Client: The target is a PqqD family protein from Spirosoma, possibly just one domain of it: MIVNQYIISPAIVCENFDNEVIIVNMSRGHYYSLRDASFTIWQGLAAGLSPENLLAYLTTTYTVEENALHQPLRYFLDQLAMEGLIIEGTPAQVDTLPAPENRQAFTSPTLEIYTDMADLLALDPIHDVSPVEGWPIKK

The starting binder is a nanobody, numbered sequentially along its chain: QVQLQESGGGLVQPGGSLRLSCAASGSISSINVMGWYRQAPGKQREPVAISSGSGYTKYAEPVKGRFTISRDNAQNKVYLQMNSLKPEDTAVYYCWLRQFRIRDLSWGQGTQVTVSS

Modelled complex:
């Protein structure tokens, strides 16, 4: 893995819950829910870990060989960068993450992108074809 | 079950000012965004401004420099200070709230703003 470092984009708002992080990209109007390996990778990025140190941390957290992590990790980091959630940069500090007691089963990280709020968050117009239908309503 | 109640609309002359308020009642998650939309007769709905609980704000281009959004997070209120009003600002203004964890979107019933020349 080459020497790229990432920081969390200052344009996002996020909040951690026990095993999940909710991320809102205010500039694009997208939001995301990260769980499992995706959550762990995000916590590592927020702690200032480089991709190389993320890889090492994942092998302490999950029952998976380092060789099997390279492609899934690189692909996921590329997706985060394409969404503007991380940008190239040097973290101000690197925090220590807790060592897990037991390694967990590994599932490849995925990035699910929610776009149903894009017009509202990005300040784009919304079409309304009927007064009777009212405003857009989330299911 | 969040309900939103707008207030502060009315009739005002060009160049005048109005302050809209929106109060959210009920249980609100910590990660949320509140904002304003407007719809003028015969036009599509358009965004006006948004504000996150963390202090992020963003404005639609037609209102930049004239409108200011602000929040009272303790009371779950959002405000829209509208200055230098123009006839093209005439619209029904709708408050909305997005709660991201439960993926809920709530709308107010709207308040009429009329800027007459």
């Amino acid at each position: 893995m080459i020497v790229n470092q990432y920081i969390i984009s200052p344009a996002i708002v996020c909040e951690n819950f026990d095993n999940e992080v909710i991320i809102v990209n205010m500039s694009r109007g997208h939001y995301y829910s990260l769980r499992d390996a995706s959550f762990t990778i995000w916590q590592g990025l927020a702690a200032g870990l480089s991709p190389e140190n993320l890889l090492a941390y994942l092998t302490t957290t999950y029952t998976v060989e380092e060789n099997a992590l390279h492609q899934p990790l690189r692909y996921f980091l590329d997706q985060l960068a394409m969404e503007g959630l991380i940008i190239e940069g040097t973290p101000a500090q690197v925090d220590t993450l807790p060592a897990p007691e037991n390694r967990q089963a590994f599932t490849s990280p995925t990035l699910e992108i929610y776009t149903d709020m894009a017009d509202l968050l990005a300040l784009d117009p919304i079409h309304d074809v009927s007064p009777v239908e009212g405003w857009p309503i989330k299911k | 079950q969040v309900q939103l109640q707008e207030s502060g609309g009315g009739l005002v002359q060009p160049g005048g000012s109005l302050r809209l308020s929106c109060a959210a009642s009920g249980s609100i998650s910590s990660i949320n965004v509140m904002g304003w939309y407007r719809q003028a007769p015969g036009k599509q709905r358009e965004p006006v401004a948004i504000s996150s609980g963390s202090g992020y704000t963003k404005y639609a281009e037609p209102v930049k420099g004239r409108f200011t959004i602000s929040r009272d997070n303790a009371q779950n209120k959002v405000y829209l200070q509208m200055n230098s009003l123009k006839p093209e600002d005439t619209a029904v203004y709708y408050c909305w709230l997005r709660q991201f964890r439960i993926r809920d979107l709530s709308w107010g019933q709207g308040t009429q703003v009329t800027v007459s020349s």

Where do they meet?

Consultant: CDR1 and CDR3 cover target strands bearing Glu15, Phe17, Ile22, Val24 and Tyr31. CDR2 reaches the target's Met26 and Leu123, while the framework lies against its Leu120 and Trp135. Every structure and outcome here is computed, and none is measured.

Client: Does the first trial, S30T, S52Y, Y56R and R101K, bind the target better?

Consultant: No, it is predicted to bind worse. Originally, binder Ser30 hydrogen-bonds to target Glu15, Ser52 grazes Val13, Tyr56 meets Met26 and Arg101 meets Phe17. The variant cannot be placed reliably, so no single substitution takes the blame. The start remains the working design.

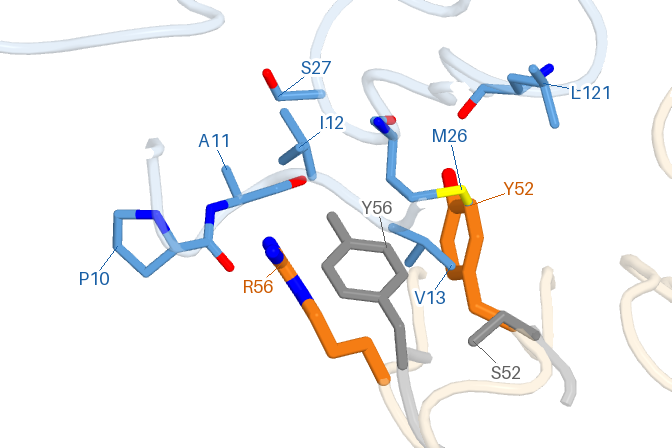
Y56R and S52Y overlaid on the earlier pose near target Val13 and Met26, with old side chains gray, new ones orange and target residues blue. Here and below, any dashes link polar atoms that lie close in one sampled model; the text counts only contacts that most of the models share.

Client: If the R103V and D104R variant were made, would it lose grip?

Consultant: Yes, its predicted grip loosens. In CDR3, Arg103 rests against target Tyr114, while Asp104 has no lasting partner. Removing that arginine may cost a useful contact, but the new pose is too uncertain to tell. Neither substitution stays.

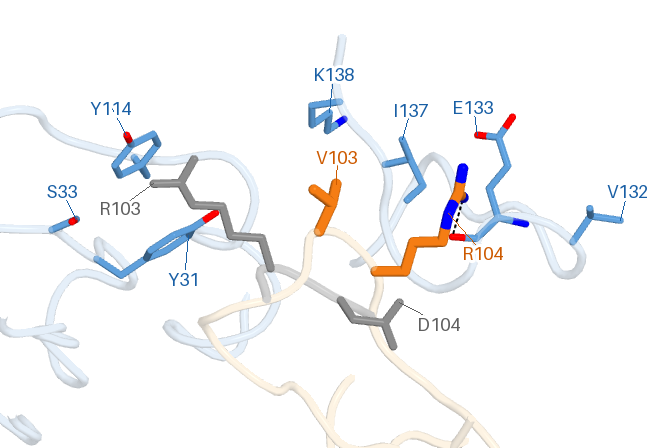
R103V and D104R near target Tyr31, Tyr114 and Glu133.

Client: What's the effect of R101K alone?

Consultant: Positive, in the prediction. This CDR3 side chain keeps target Phe17 and adds Ile22 and a salt bridge to Glu20. Lysine's hydrocarbon stem and charged tip plausibly suit that mixed surface, despite the target's like-charged Arg35 nearby. This becomes the working design.

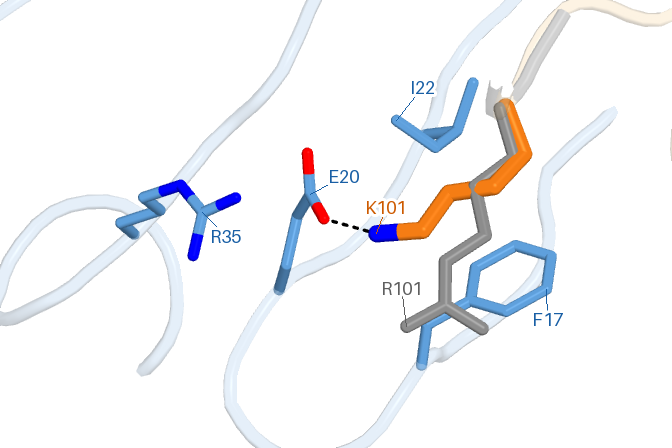
R101K with target Phe17, Glu20, Ile22 and Arg35.

Client: Does adding I50L and L105Q improve binding?

Consultant: No, predicted binding is far worse. Ile50 in CDR2 touches target Leu121 and Leu123, and Leu105 in CDR3 touches Leu120. Reshaping one and making the other polar could disturb this greasy patch, though no dependable pose emerges to show how. Both are dropped.

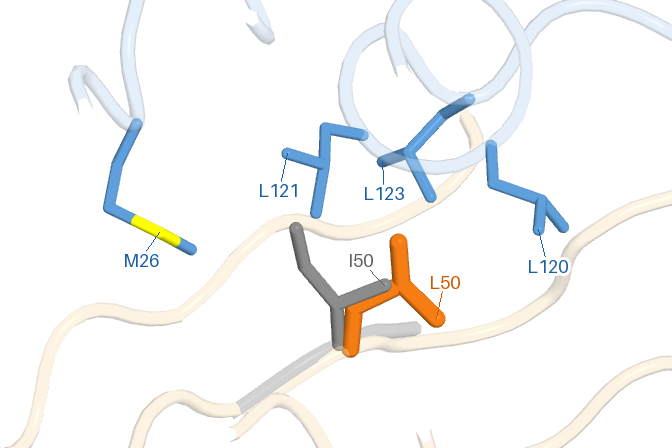
I50L overlaid on the earlier pose near target Met26, Leu121 and Leu123.

Client: Would an I31T variant lose grip?

Consultant: Yes, it is expected to. Ile31 in CDR1 spans target Val13, Cys14, Glu15, Phe17, Ile22 and Val24. Threonine hydrogen-bonds to Glu15 but otherwise keeps only Phe17. In this setting, the bond apparently cannot repay the lost packing, so isoleucine stays.

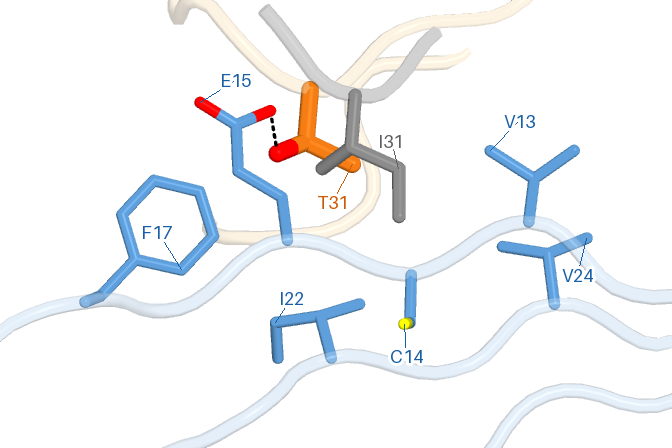
I31T with target Val13, Glu15, Phe17 and Ile22.

Client: And the effect of I31A?

Consultant: Negative, as modelled, and the pose is unreliable. A lone methyl group probably covers too little of the strand surface that isoleucine reaches. The working design stands.

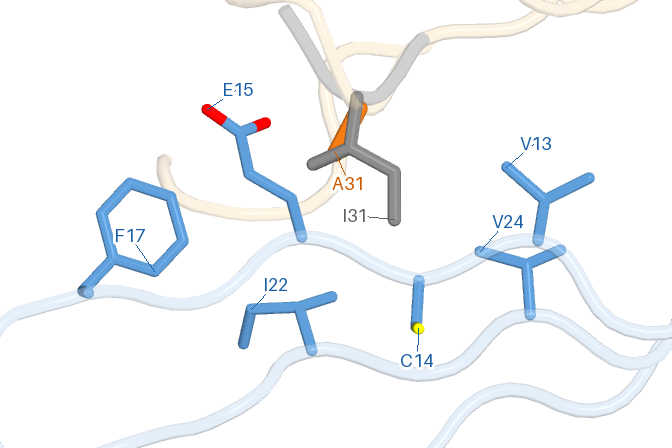
I31A with target Cys14, Glu15, Ile22 and Val24.

Client: Does it bind better with I31L, S52I, F100R and L105I?

Consultant: No, predicted binding is about the same, in a shifted pose. Binder Leu31 retains only target Phe17, while Ile52 settles against Val13 and Val24. Arg100 leaves target Val24 and Tyr31 for Phe17, Ile22 and a Glu20 salt bridge, and Ile105 moves from Leu120 to Asp116 and Met117. Gains and losses seem to cancel, and nothing is kept.

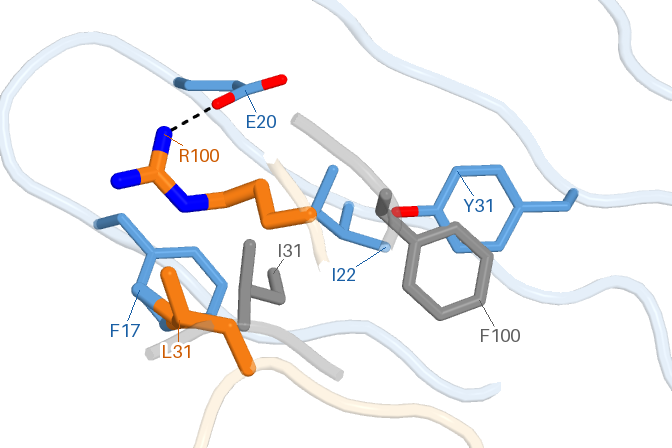
F100R and I31L near target Phe17, Glu20 and Ile22, with the old binder overlaid on the new pose.

Client: Would F100P with D104T loosen its grip?

Consultant: No, the computed grip tightens. Proline keeps phenylalanine's contacts with target Val24 and Tyr31, and position 104 still has no regular partner. The hydrogen bond to target Glu15 passes from binder Ser30 to Ser29. Proline may stiffen CDR3 usefully, but the two effects cannot be separated. Both join the working design.

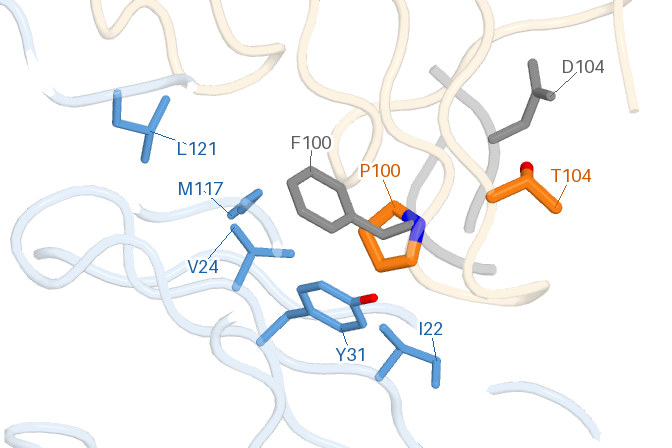
F100P and D104T near target Ile22, Val24 and Tyr31.

Client: What does R98F do?

Consultant: Positive, by the prediction. Arg98 in CDR3 makes a salt bridge and a backbone hydrogen bond with target Asp116. Phenylalanine gives up both, keeps Tyr31 and Met117, and adds Leu121, suggesting that this hydrophobic spot prefers the nonpolar ring to the charge. Binder Lys58 also gains a hydrogen bond to the target's Ala122 backbone. R98F is carried forward.

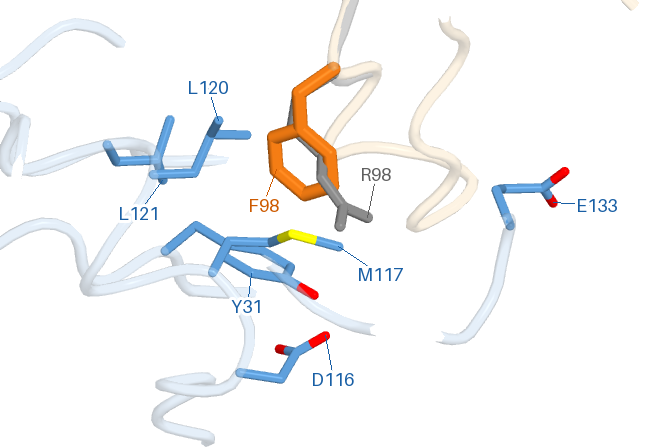
R98F with target Tyr31, Asp116, Met117 and Leu121.

Client: Is binding better with I31L, V33I, K101G and L105F?

Consultant: No, it is modelled as far worse, and the binder shifts. Its Leu31 holds only target Glu15 and Phe17, Ile33 loses Met26 and Leu121, and Phe105 trades Leu120 for Leu121. Glycine at 101 forfeits the lysine's packing and salt bridge. These losses probably add up, and none of the substitutions stays.

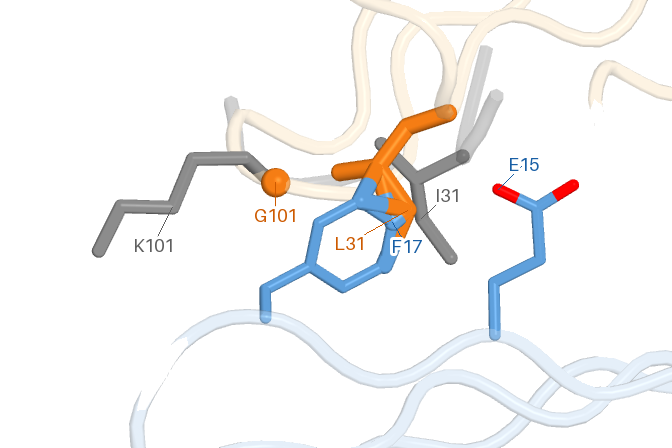
I31L and K101G near target Glu15 and Phe17, with the old binder overlaid on the new pose.

Client: Would a variant with K58P and F98L lose grip?

Consultant: Yes, its predicted grip is much looser. Pro58 in CDR2 still touches target Leu123 but cannot donate the hydrogen bond to Ala122, and Leu98 loses target Tyr31. The pose moves, and framework Tyr37 and Arg45 leave target Trp135. Either substitution could be responsible, and both are discarded.

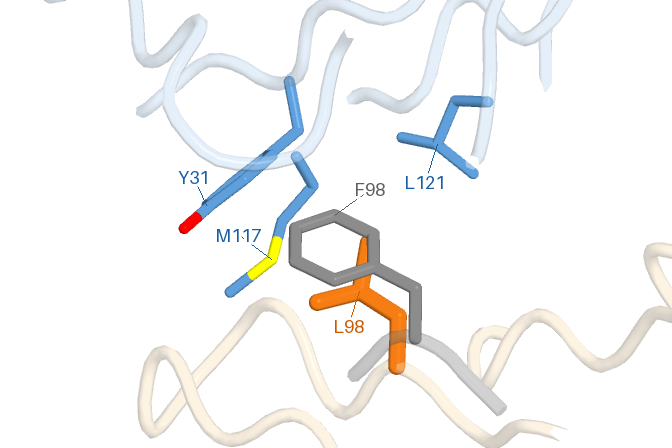
F98L with target Tyr31, Met117 and Leu121.

Client: What's the effect of T104I?

Consultant: Neutral, as computed. Neither side chain engages the target consistently, which probably explains it, although framework contacts with target Trp135 and Pro136 thin out. Threonine stays.

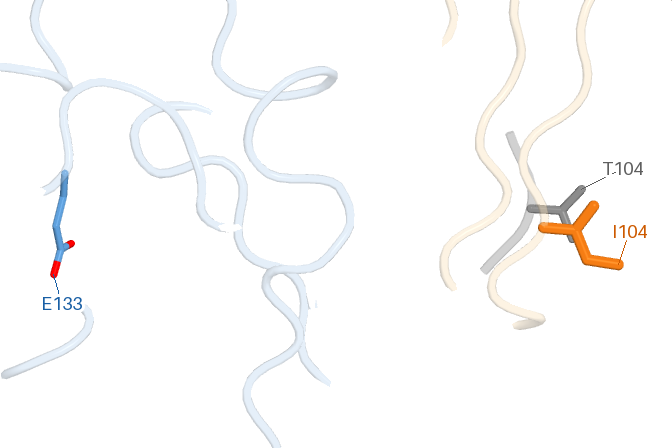
T104I near target Glu133.

Client: Do S30Y and L105I make it bind better?

Consultant: No, the prediction is far worse. Tyr30 leans on target Glu15, which serine only brushed, and Ile105 keeps leucine's partners, Met117 and Leu120. However, binder Ser29 loses its hydrogen bond to Glu15, and Ile31 loses target Val24. The bulky ring may unsettle CDR1, though it is not tested alone. The working design is unchanged.

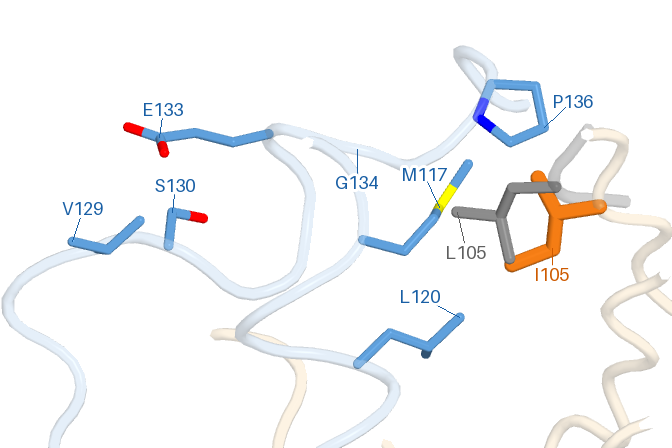
L105I with target Met117, Leu120 and Pro136.

Client: With I31T, I50V, S52D and Y56H, would it lose grip?

Consultant: No, its grip is predicted to tighten. This time binder Thr31 hydrogen-bonds to target Glu15 while retaining Val13, Cys14 and Ile22. In CDR2, Val50 keeps target Met26 and Leu123 but loses Leu121, and Asp52 lies against Val13 and Met26. His56 leaves target Met26 to touch Ala11 and hydrogen-bond to the Pro10 backbone. Since I31T alone ranked worse earlier, its surroundings seem to matter. All four enter the working design, sharing the credit.

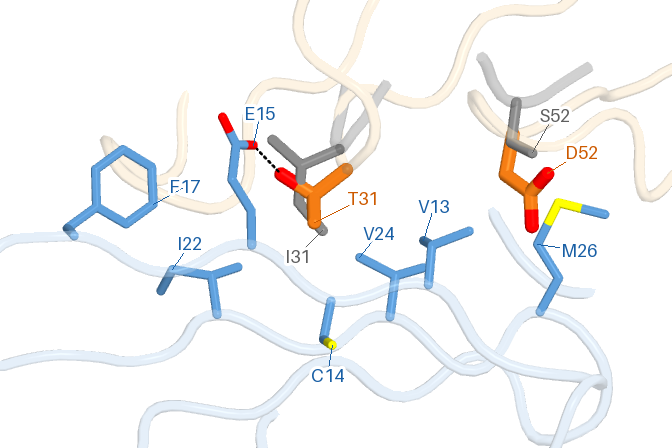
I31T and S52D with target Val13, Glu15, Ile22 and Met26.

Client: And D52E?

Consultant: Negative, in the model. Glutamate carries the same charge on a longer arm and still touches target Val13 and Met26. Binder Arg45 even gains a hydrogen bond to the target's Pro136 backbone. The contacts do not explain the decline, and aspartate stays.

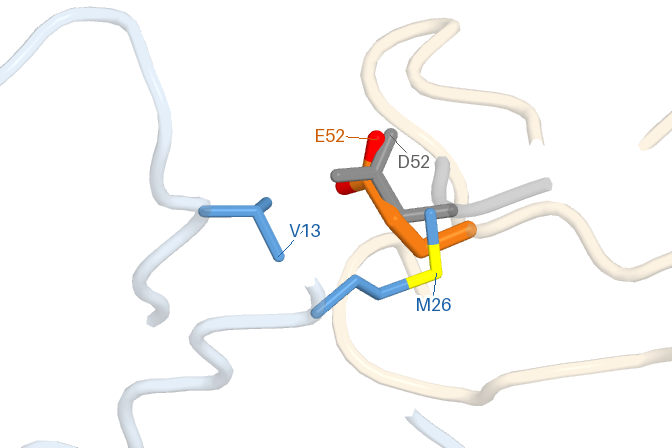
D52E with target Val13 and Met26.

Client: Does it bind better with V50I, H56Y, K58L and K101R?

Consultant: No, worse binding is expected. Binder Ile50 regains target Leu121, and Arg101 preserves the Glu20 salt bridge. But Tyr56 and Leu58 give up the hydrogen bonds to the target backbone at Pro10 and Ala122, and Arg103 loses its bond to target Tyr31. Those polar anchors may outweigh the added packing. The set is dropped.

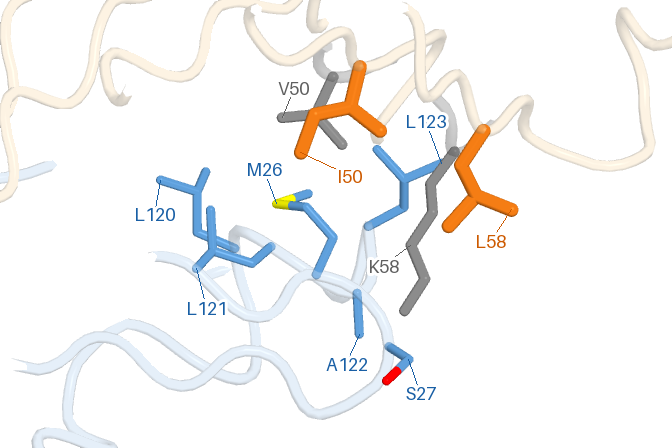
V50I and K58L with target Met26, Leu121, Ala122 and Leu123.

Client: Would F98A with R103F loosen its hold?

Consultant: Yes, greatly, according to the prediction. Binder Phe98 contacts target Tyr31 and Met117, while Arg103 hydrogen-bonds to that tyrosine and touches Tyr114. The replacements keep none of this. In a shifted pose, Ala98 merely skims target Met26, and Phe103 the stretch around Val13. CDR3 appears to lose its footing, so neither is kept.

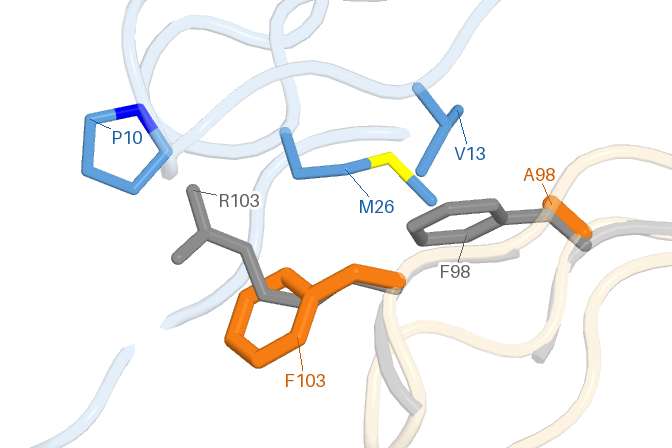
R103F and F98A near target Pro10, Val13 and Met26, with the old binder overlaid on the new pose.

Client: What's the effect of D52I with F98Y?

Consultant: Strongly negative, as predicted. Binder Ile52 adds target Val24, and Tyr98 keeps phenylalanine's partners while hydrogen-bonding to target Tyr31. Yet binder His56 and Lys58 lose their bonds to the target backbone. That may be the cost, but which substitution causes it is unclear. Neither is adopted.

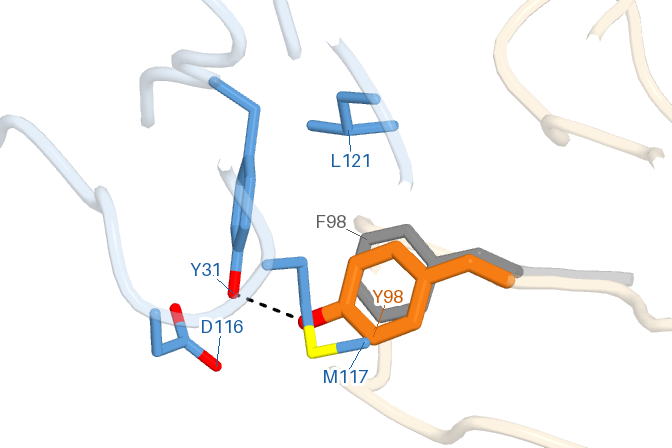
F98Y with target Tyr31, Asp116, Met117 and Leu121.

Client: Which design comes out best overall?

Consultant: The one carrying I31T, I50V, S52D, Y56H, R98F, F100P, R101K and D104T. It has a confidently modelled interface and is predicted to bind far better than the start: QVQLQESGGGLVQPGGSLRLSCAASGSISSTNVMGWYRQAPGKQREPVAVSDGSGHTKYAEPVKGRFTISRDNAQNKVYLQMNSLKPEDTAVYYCWLFQPKIRTLSWGQGTQVTVSS

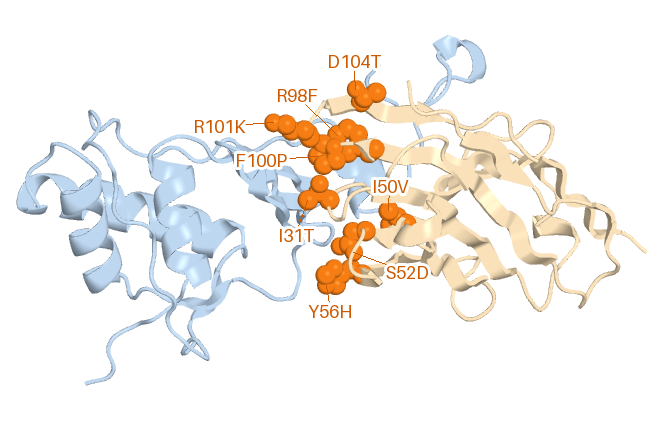
The whole final complex, with the target pale blue, the binder pale orange and side chains that differ from the start as orange spheres.

Client: So what does this target want from a binder?

Consultant: The predictions favor hydrophobic cover with well-placed polar anchors. In CDR3, that means phenylalanine at 98 against target Tyr31 and Met117, and lysine at 101 lying along Phe17 and Ile22 to reach Glu20. The best design also has compact Pro100 over target Val24 and Arg103 bonded to Tyr31. Binder Tyr37, Trp96, Leu105 and Trp107 cover target Leu120, with the framework also holding Trp135.

In CDR1, the predictions favor a branched side chain at 31: isoleucine, or threonine alongside the remodelled CDR2. That CDR2 pairs Val50 and the short Asp52 against target Met26 with hydrogen-bond donors His56 and Lys58 facing the target backbone. Binder position 104 seems to matter little.

They weigh against alanine at 31 and glutamate at 52. Less certainly, because these changes come in groups, they also disfavor bulk at 30, replacing Phe98 or Arg103, stripping the side chain at 101, and trading CDR2's backbone hydrogen bonds for extra packing.